# Substitutions in a nanobody against a bacterial GAF domain

The target is a GAF domain-containing protein from Bacteroidota.

Target sequence: MEGEEDMVANMANISAIIKEMFGFHWVGFYLVKGNELVLGPFQGPVACTRIKFGKGVCGSSWERKETIIVDDIDKFPGHIVCSPLSKSEIVVPIVADGEVIAVLDIDSENYGEFDGEDRGFLEEISRIIVKRE

Starting nanobody, numbered sequentially along its chain: EVQLVESGGGLVQPGGSLRLSCAASDYTFSTYTMGWYRQAPGKGREFVAAILFESITKYADSVKGRFTISRDNSKNTVYLQMNSLRAEDTAVYYCAAVDGLSPSKMYWGQGTQVTVSS

Co-folded model of the target and the binder:
């Protein structure tokens, strides 16, 4: 991690560290490519490979350029089901030069897993990812 | 392979303080993410605190504001400062490490007992 400058390599290892330390159901990144988010490095079960701008929690985080915390994904309008075991989710936009280049997406099998302290923790991680590019 | 040795546990009164230490045996210590977990009798292991990438910290809700994790890479050591201790903090405390270069496995120390009792 320290000394590694490749963004995809760092995202892969960040996903693995978070998954190993905290045991969340799914931890991963989606990369902005054109008008879509394309599945990047992740840990957890098989996931959706493409998410459109403004769609689902990930697409909404991209569109709004802000972290979205969802306590109950069944109550999020326009939720896209990629894993049936997910109950709650946090999505953090990875912003470089004012533009979202990726999102960090974390799903839990528990309702209400994520809060404002998780937002702060994960937003700090997102800034480290951008700095190393 | 890293070896982790905890110390600093003991018996303390409610409201008291303890500082736990975890010494690591690997010269590449700076690439590790370090954490503390605890296990009370008859319960599962639970997350307490972690320090990622030298400075990014996360705490369990039950210990926020009372516990502080820190690390000293020159001494290959991670610390847990525990203040305002309560009876529910009684547990065996385990140091844990994940190698940032090969993060598929968590390494564990043997644990140190913390008992909070009047």
């Amino acid at each position: 991690m320290e000394g590694e400058e490749d963004m995809v390599a760092n995202m892969a290892n960040i996903s693995a560290i978070i998954k190993e330390m905290f045991g969340f159901h799914w931890v991963g990144f989606y990369l902005v490519k054109g008008n879509e988010l394309v599945l990047g490095p992740f840990q957890g079960p098989v996931a959706c490979t493409r998410i459109k701008f403004g769609k689902g929690v990930c697409g909404s985080s991209w569109e709004r350029k802000e972290t979205i915390i969802v306590d109950d994904i069944d109550k999020f309008p326009g939720h896209i089901v990629c894993s049936p075991l997910s109950k709650s989710e946090i999505v953090v936009p990875i912003v470089a030069d004012g533009e979202v280049i990726a999102v960090l997406d974390i799903d839990s099998e528990n309702y209400g897993e994520f809060d404002g302290e998780d937002r702060g923790f994960l937003e700090e991680i997102s800034r480290i990812i951008v700095k190393r590019e | 392979e890293v070896q982790l040795v905890e110390s600093g546990g003991g018996l303390v009164q409610p409201g008291g303080s303890l500082r736990l230490s975890c010494a690591a045996s690997d010269y590449t210590f700076s690439t590790y993410t370090m954490g503390w977990y605890r296990q009370a009798p008859g319960k599962g292991r639970e997350f307490v605190a972690a320090i990622l990438f030298e400075s990014i910290t996360k705490y369990a809700d039950s210990v926020k504001g009372r516990f502080t994790i820190s690390r000293d890479n020159s001494k290959n050591t991670v610390y847990l400062q525990m203040n305002s201790l309560r009876a529910e903090d009684t547990a065996v405390y385990y140091c844990a490490a994940v190698d940032g270069l090969s993060p598929s496995k968590m390494y564990w120390g043997q644990g140190t007992q913390v008992t909070v009792s009047s």

All structures and binding effects described here are computed predictions, not measurements.

## L101F

The binder's L101, in CDR3, only grazes target M1 and N13. Once L101F is made, the predicted interaction is about as strong as before. The ring rests against target E2, a polar partner that probably offers little hydrophobic reward. The starting design remains the incumbent, our best so far.

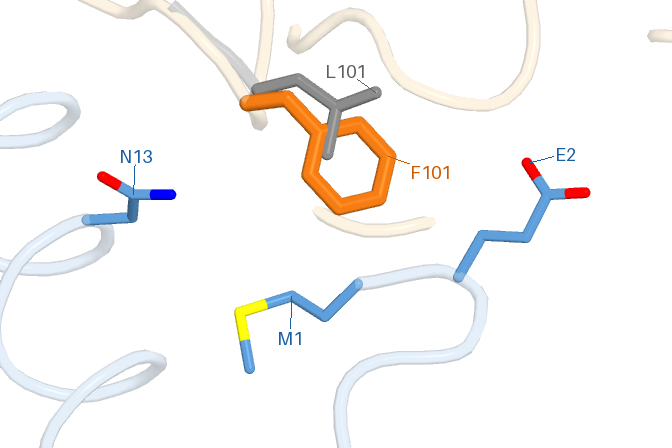
L101F near target M1, E2 and N13, with the old side chain gray, the new one orange and target residues blue. Here and below, any dashes link polar atoms that lie close in one sampled model; only those that persist from model to model count as bonds in the text.

## I56K

In CDR2, I56 lies against target F121, E124, I125 and I128. I56K impairs predicted binding. The binder shifts, lysine reaches only target G120, and the binder's T33 loses target I17. A charged side chain seems a poor replacement on this largely hydrophobic patch, and I56 stays.

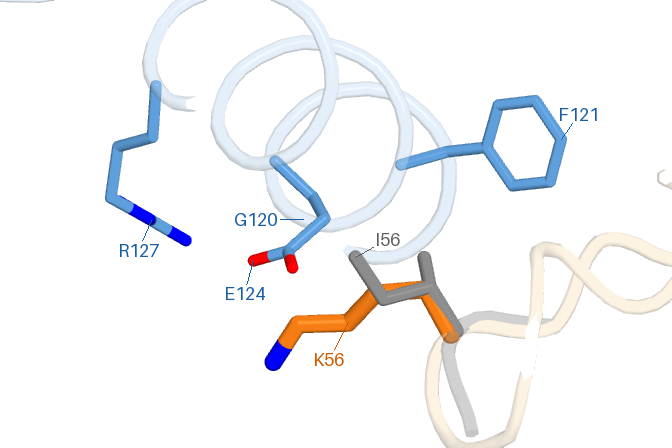
I56K near target G120, F121, E124 and R127, with the old binder laid onto the new pose.

## I56T/K58V/Y59Q

This candidate changes I56 and two CDR2 neighbors. K58 touches target F22 and F121 and forms a salt bridge with D118, while Y59 has no consistent contact. Introduced together, these substitutions produce a large predicted loss in binding. The binder can no longer be placed reliably, so we cannot blame any single change. None is kept.

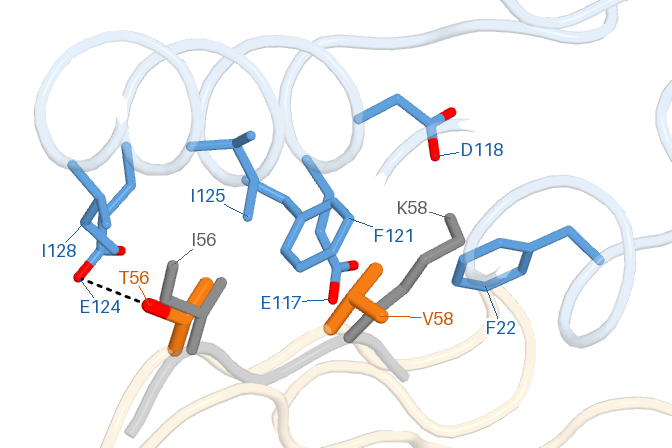
I56T and K58V near target F22, D118, F121 and E124.

## M106H

M106, in CDR3, sits against target E20 and M21. If we introduce M106H, we see looser predicted binding. Histidine hydrogen-bonds to E20 but loses M21. Its rigid ring may fit here less well than a long, flexible chain, and methionine stays.

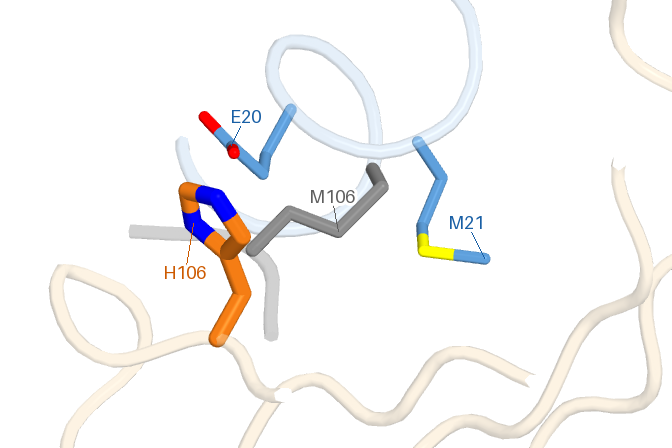
M106H beside target E20 and M21.

## S30Y/M34L/F53L

In CDR1, S30 and M34 only brush target E2 and M21, respectively. F53, in CDR2, contacts target M1, I17 and I128. The model reports impaired binding for S30Y/M34L/F53L. The CDR1 contacts remain marginal, while L53 loses target I17. That loss is a plausible cause, though this candidate cannot separate the three changes. We keep the incumbent.

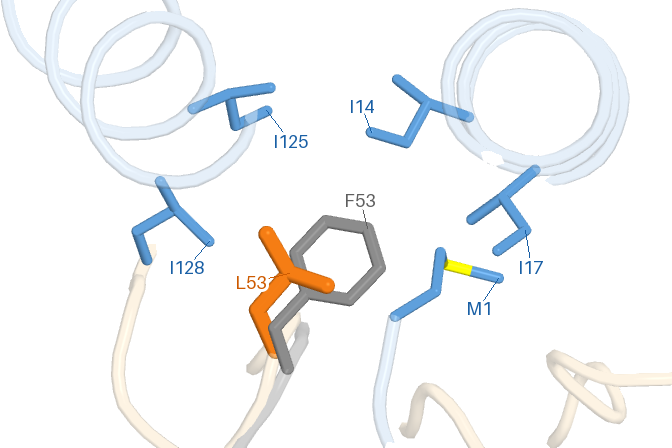
F53L near target M1, I17 and I128.

## V98T

V98, in CDR3, rests on target E20 and M21. With V98T, predicted binding deteriorates relative to the incumbent. Threonine keeps M21 and trades E20 for I17. It resembles valine in shape, so the likely cost is a hydroxyl placed among nonpolar side chains. Valine stays.

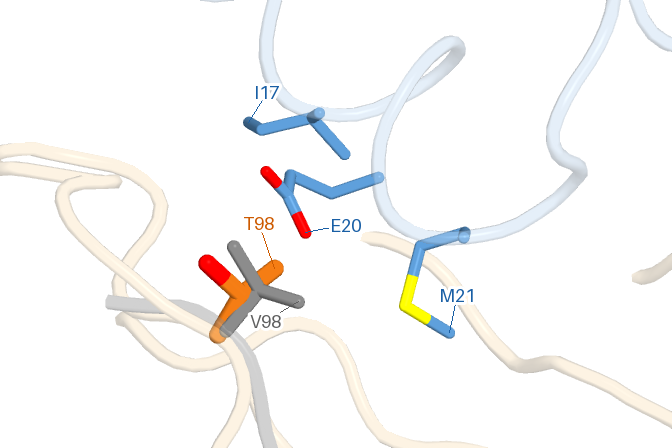
V98T beside target I17, E20 and M21.

## M106K

We return to M106 and its contacts with target E20 and M21. Once M106K is made, the predicted interaction is essentially preserved. Lysine lies along E20 and hydrogen-bonds to its backbone. Like histidine, it loses M21, so that loss alone cannot explain the histidine result. Flexibility and a positive charge near glutamate may compensate here. The incumbent stands.

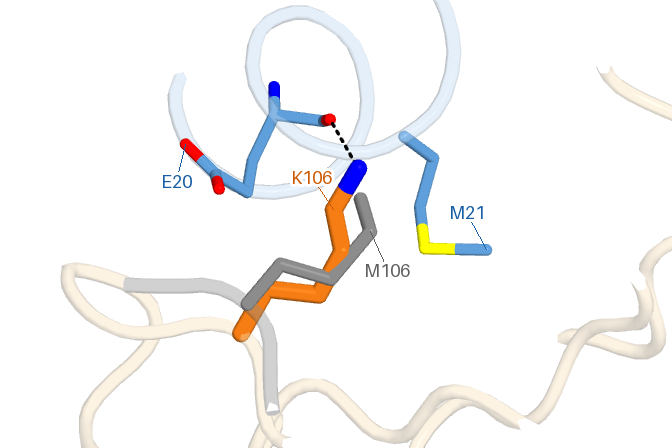
M106K beside target E20 and M21.

## F53L

Here F53, which touches target M1, I17 and I128, changes by itself. F53L impairs predicted binding. Leucine retains only I128, suggesting that the larger ring is needed to span these residues. This substitution could therefore account for the loss with S30Y/M34L/F53L. F53 stays.

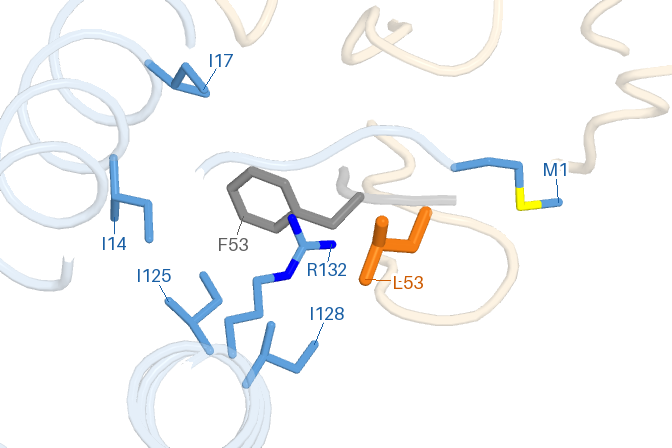
F53L near target M1, I14, I17, I125 and I128.

## L52A

L52, in CDR2, presses against target F121. Introduced into the incumbent, L52A produces no clear net change in predicted binding. The pose moves, however, and alanine touches target F121 and E124. The binder's T33 and A50 leave target I17, M21 and F22 for F121, and its F53 backbone hydrogen-bonds to target E124. Gains and losses apparently balance, and the incumbent stands.

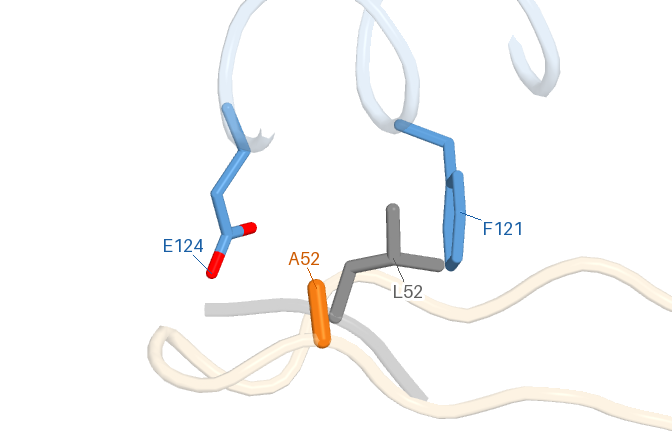
L52A near target F121 and E124, with the old binder laid onto the new pose.

## L52G

This candidate removes the L52 side chain altogether, taking its bulk away from target F121. If we introduce L52G, we see tighter predicted binding. Glycine hardly touches the target, but the pose shifts, with the same exchanges at the binder's T33, A50 and F53 as for alanine. Those contacts do not explain glycine's advantage; extra room or backbone freedom may let CDR2 settle more comfortably. L52G becomes the incumbent.

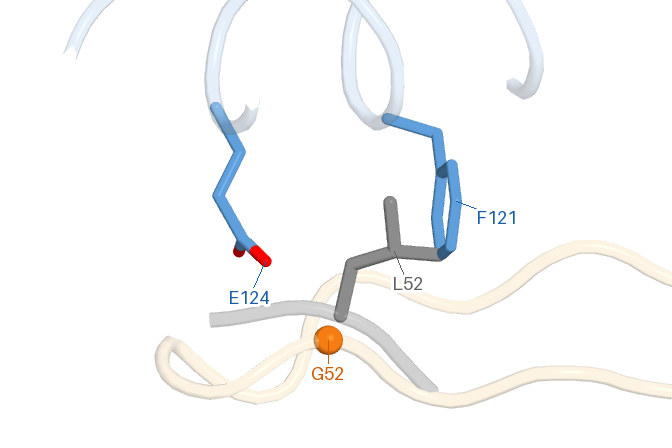
L52G near target F121 and E124, with the old binder laid onto the new pose.

## I56T

In the shifted pose, the binder's I56 contacts target G120 and F121. The model reports improved binding for I56T. Threonine keeps both contacts and hydrogen-bonds to target E124 through both its side chain and its backbone. The binder's K58 also gains target F121.

A compact residue with a hydroxyl seems well matched to this meeting of nonpolar and acidic surface. The earlier triple candidate also contained I56T, but with L52 still present and two other changes. I56T is carried forward.

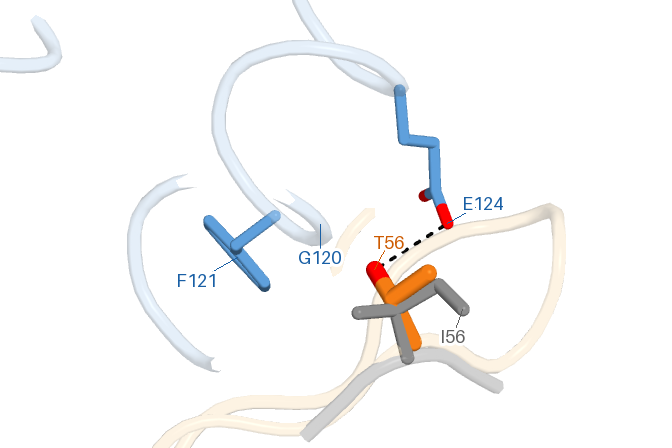
I56T beside target G120, F121 and E124.

## K58D

The binder's K58 now lies against target F22, D118 and F121, retaining its salt bridge to D118. With K58D, predicted binding deteriorates sharply. Aspartate loses F22 and the salt bridge, and sits near the target's acidic D115, E117 and D118. The backbone hydrogen bond from binder Y59 to target E117 also disappears. Charge repulsion is the likely cause, and K58 stays.

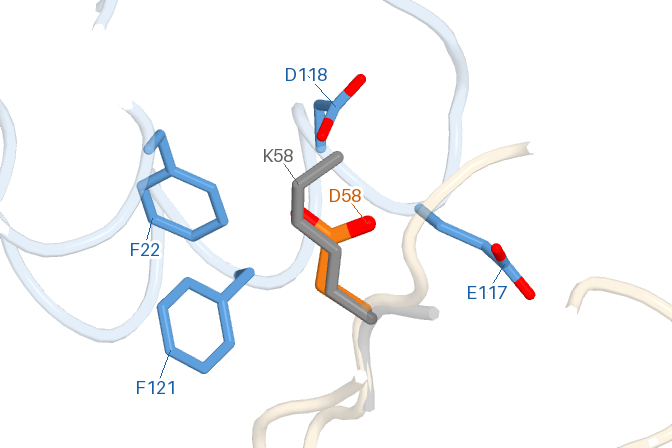
K58D near target F22, E117, D118 and F121.

## S55K

S55, in CDR2, just brushes target E124. Once S55K is made, the predicted interaction remains much the same. Lysine is equally peripheral and forms no salt bridge, so an opposite charge nearby seems insufficient by itself. We keep the incumbent.

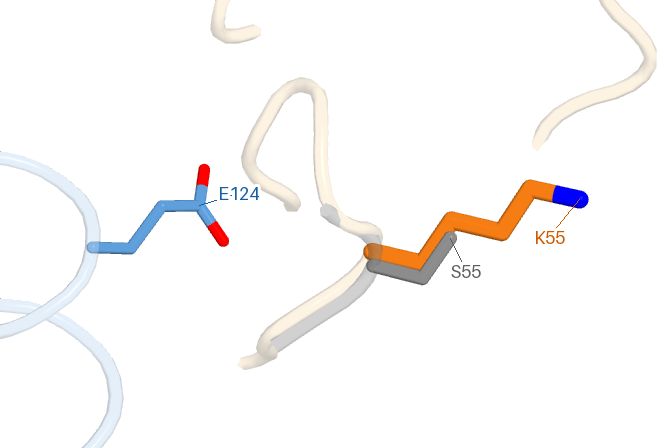
S55K near target E124.

## G52I

The binder's G52 makes only glancing contact with target F121 and E124. G52I impairs predicted binding. Isoleucine packs against both, but the backbones of binder F53 and E54 lose their hydrogen bonds to E124. Its branched bulk probably holds the loop away from the helix, so added contact comes at a price. Glycine stays.

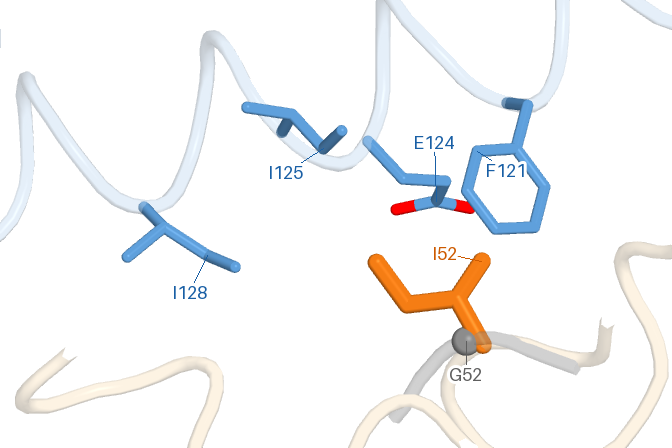
G52I near target F121, E124, I125 and I128.

## T56Y

The binder's T56 touches target G120, F121 and E124, hydrogen-bonding to the glutamate. Introduced into the incumbent, T56Y produces a predicted loss in binding. Tyrosine touches the same residues but loses the hydrogen bonds, and binder K58 loses target F121. Its hydroxyl is probably too far from the backbone to serve as threonine's does. T56 stays.

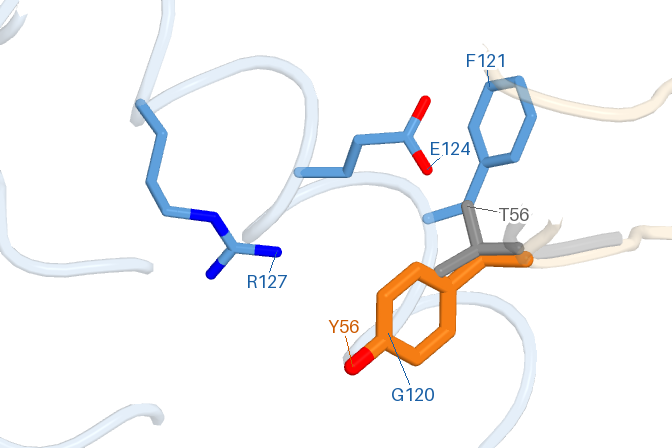
T56Y near target G120, F121, E124 and R127.

## G52P/T56L/P103K

The binder's G52 and T56 both face target F121 and E124. P103, in CDR3, touches target I14 and makes a backbone hydrogen bond to N13. If we introduce G52P/T56L/P103K, we see much looser predicted binding, with no dependable pose. Proline may constrain CDR2, and leucine lacks threonine's hydroxyl, but the individual effects are unresolved. The incumbent stands.

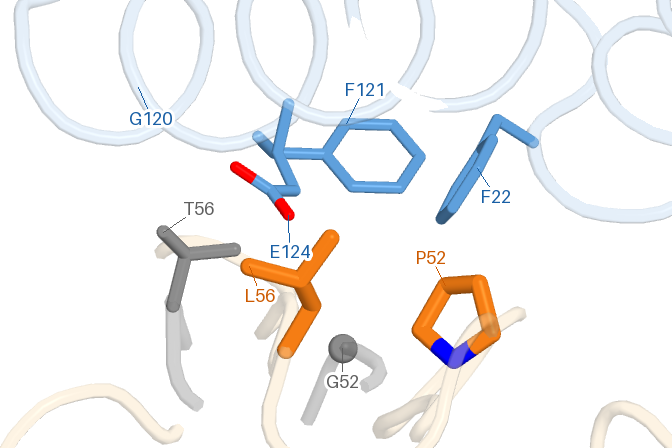
G52P and T56L near target F22, G120, F121 and E124.

## E54K

E54, in CDR2, forms salt bridges with target R127 and K131. It also lies against the like-charged target E124 and hydrogen-bonds to it through the backbone. The model reports impaired binding for E54K. Lysine keeps the E124 contacts but loses both salt bridges, which apparently outweigh any relief from repulsion. E54 stays.

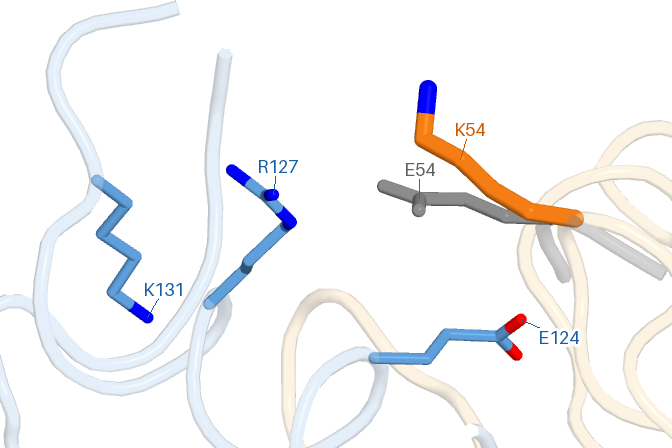
E54K near target E124, R127 and K131.

## K58V/G100F/P103S

The binder's K58 contacts target F22 and F121 and pairs with D118. In CDR3, G100 scarcely reaches target I128, while P103 meets target N13 and I14. With K58V/G100F/P103S, predicted binding improves relative to the incumbent.

V58 gives up the salt bridge but keeps both aromatic partners. F100 nestles among target I14, I17, I18, M21, I125 and I128. S103 hydrogen-bonds to target N10 and touches N13, and binder L101 gains target I128. Filling a hydrophobic pocket with F100 is an attractive explanation, but no candidate isolates it. All three substitutions are kept.

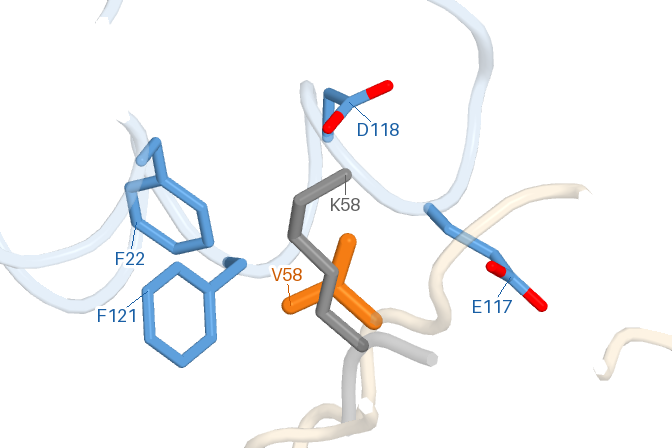
K58V near target F22, E117, D118 and F121.

## The resulting design

The best design overall carries L52G/I56T/K58V/G100F/P103S. It is predicted to bind far better than the starting nanobody, with a confidently modelled interface.

Final sequence: EVQLVESGGGLVQPGGSLRLSCAASDYTFSTYTMGWYRQAPGKGREFVAAIGFESTTVYADSVKGRFTISRDNSKNTVYLQMNSLRAEDTAVYYCAAVDFLSSSKMYWGQGTQVTVSS

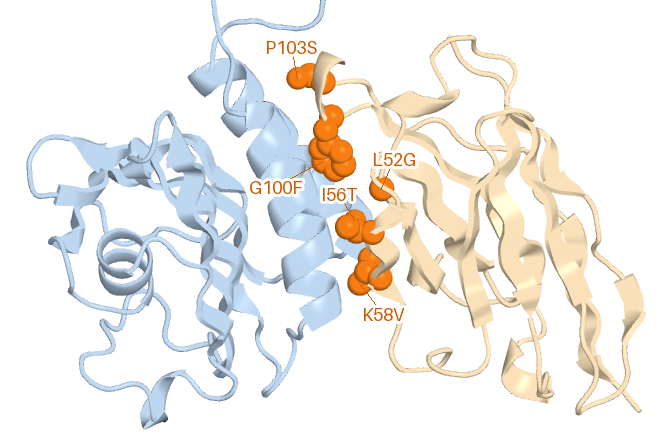
The final complex, with the target pale blue, the binder pale orange and side chains that differ from the start as orange spheres.

## What this target wants from a binder

The predictions favor nonpolar coverage of the target helices bearing I14 to F22 and F121 to I128. The binder's F100 reaches both, although its contribution was tested only in combination. Around it, binder positions 53 and 98 favor phenylalanine over leucine and valine over threonine, at least in the starting pose. Framework Y37 and F47 cover target M21 and F22, and position 106 accepts a flexible methionine or lysine beside target E20.

In CDR2, the predictions favor a close approach to target F121 and E124: glycine at 52, threonine at 56 for its hydrogen bonds, and glutamate at 54 facing target R127. Binder position 58 can hold lysine or, in the final combination, valine against target F22 and F121.

The substitutions predicted to weaken binding show what to avoid in the binder: bulk at 52, lysine or tyrosine at 56, histidine at 106, a positive charge at 54, and especially a negative charge at 58 beside the target's D115, E117 and D118.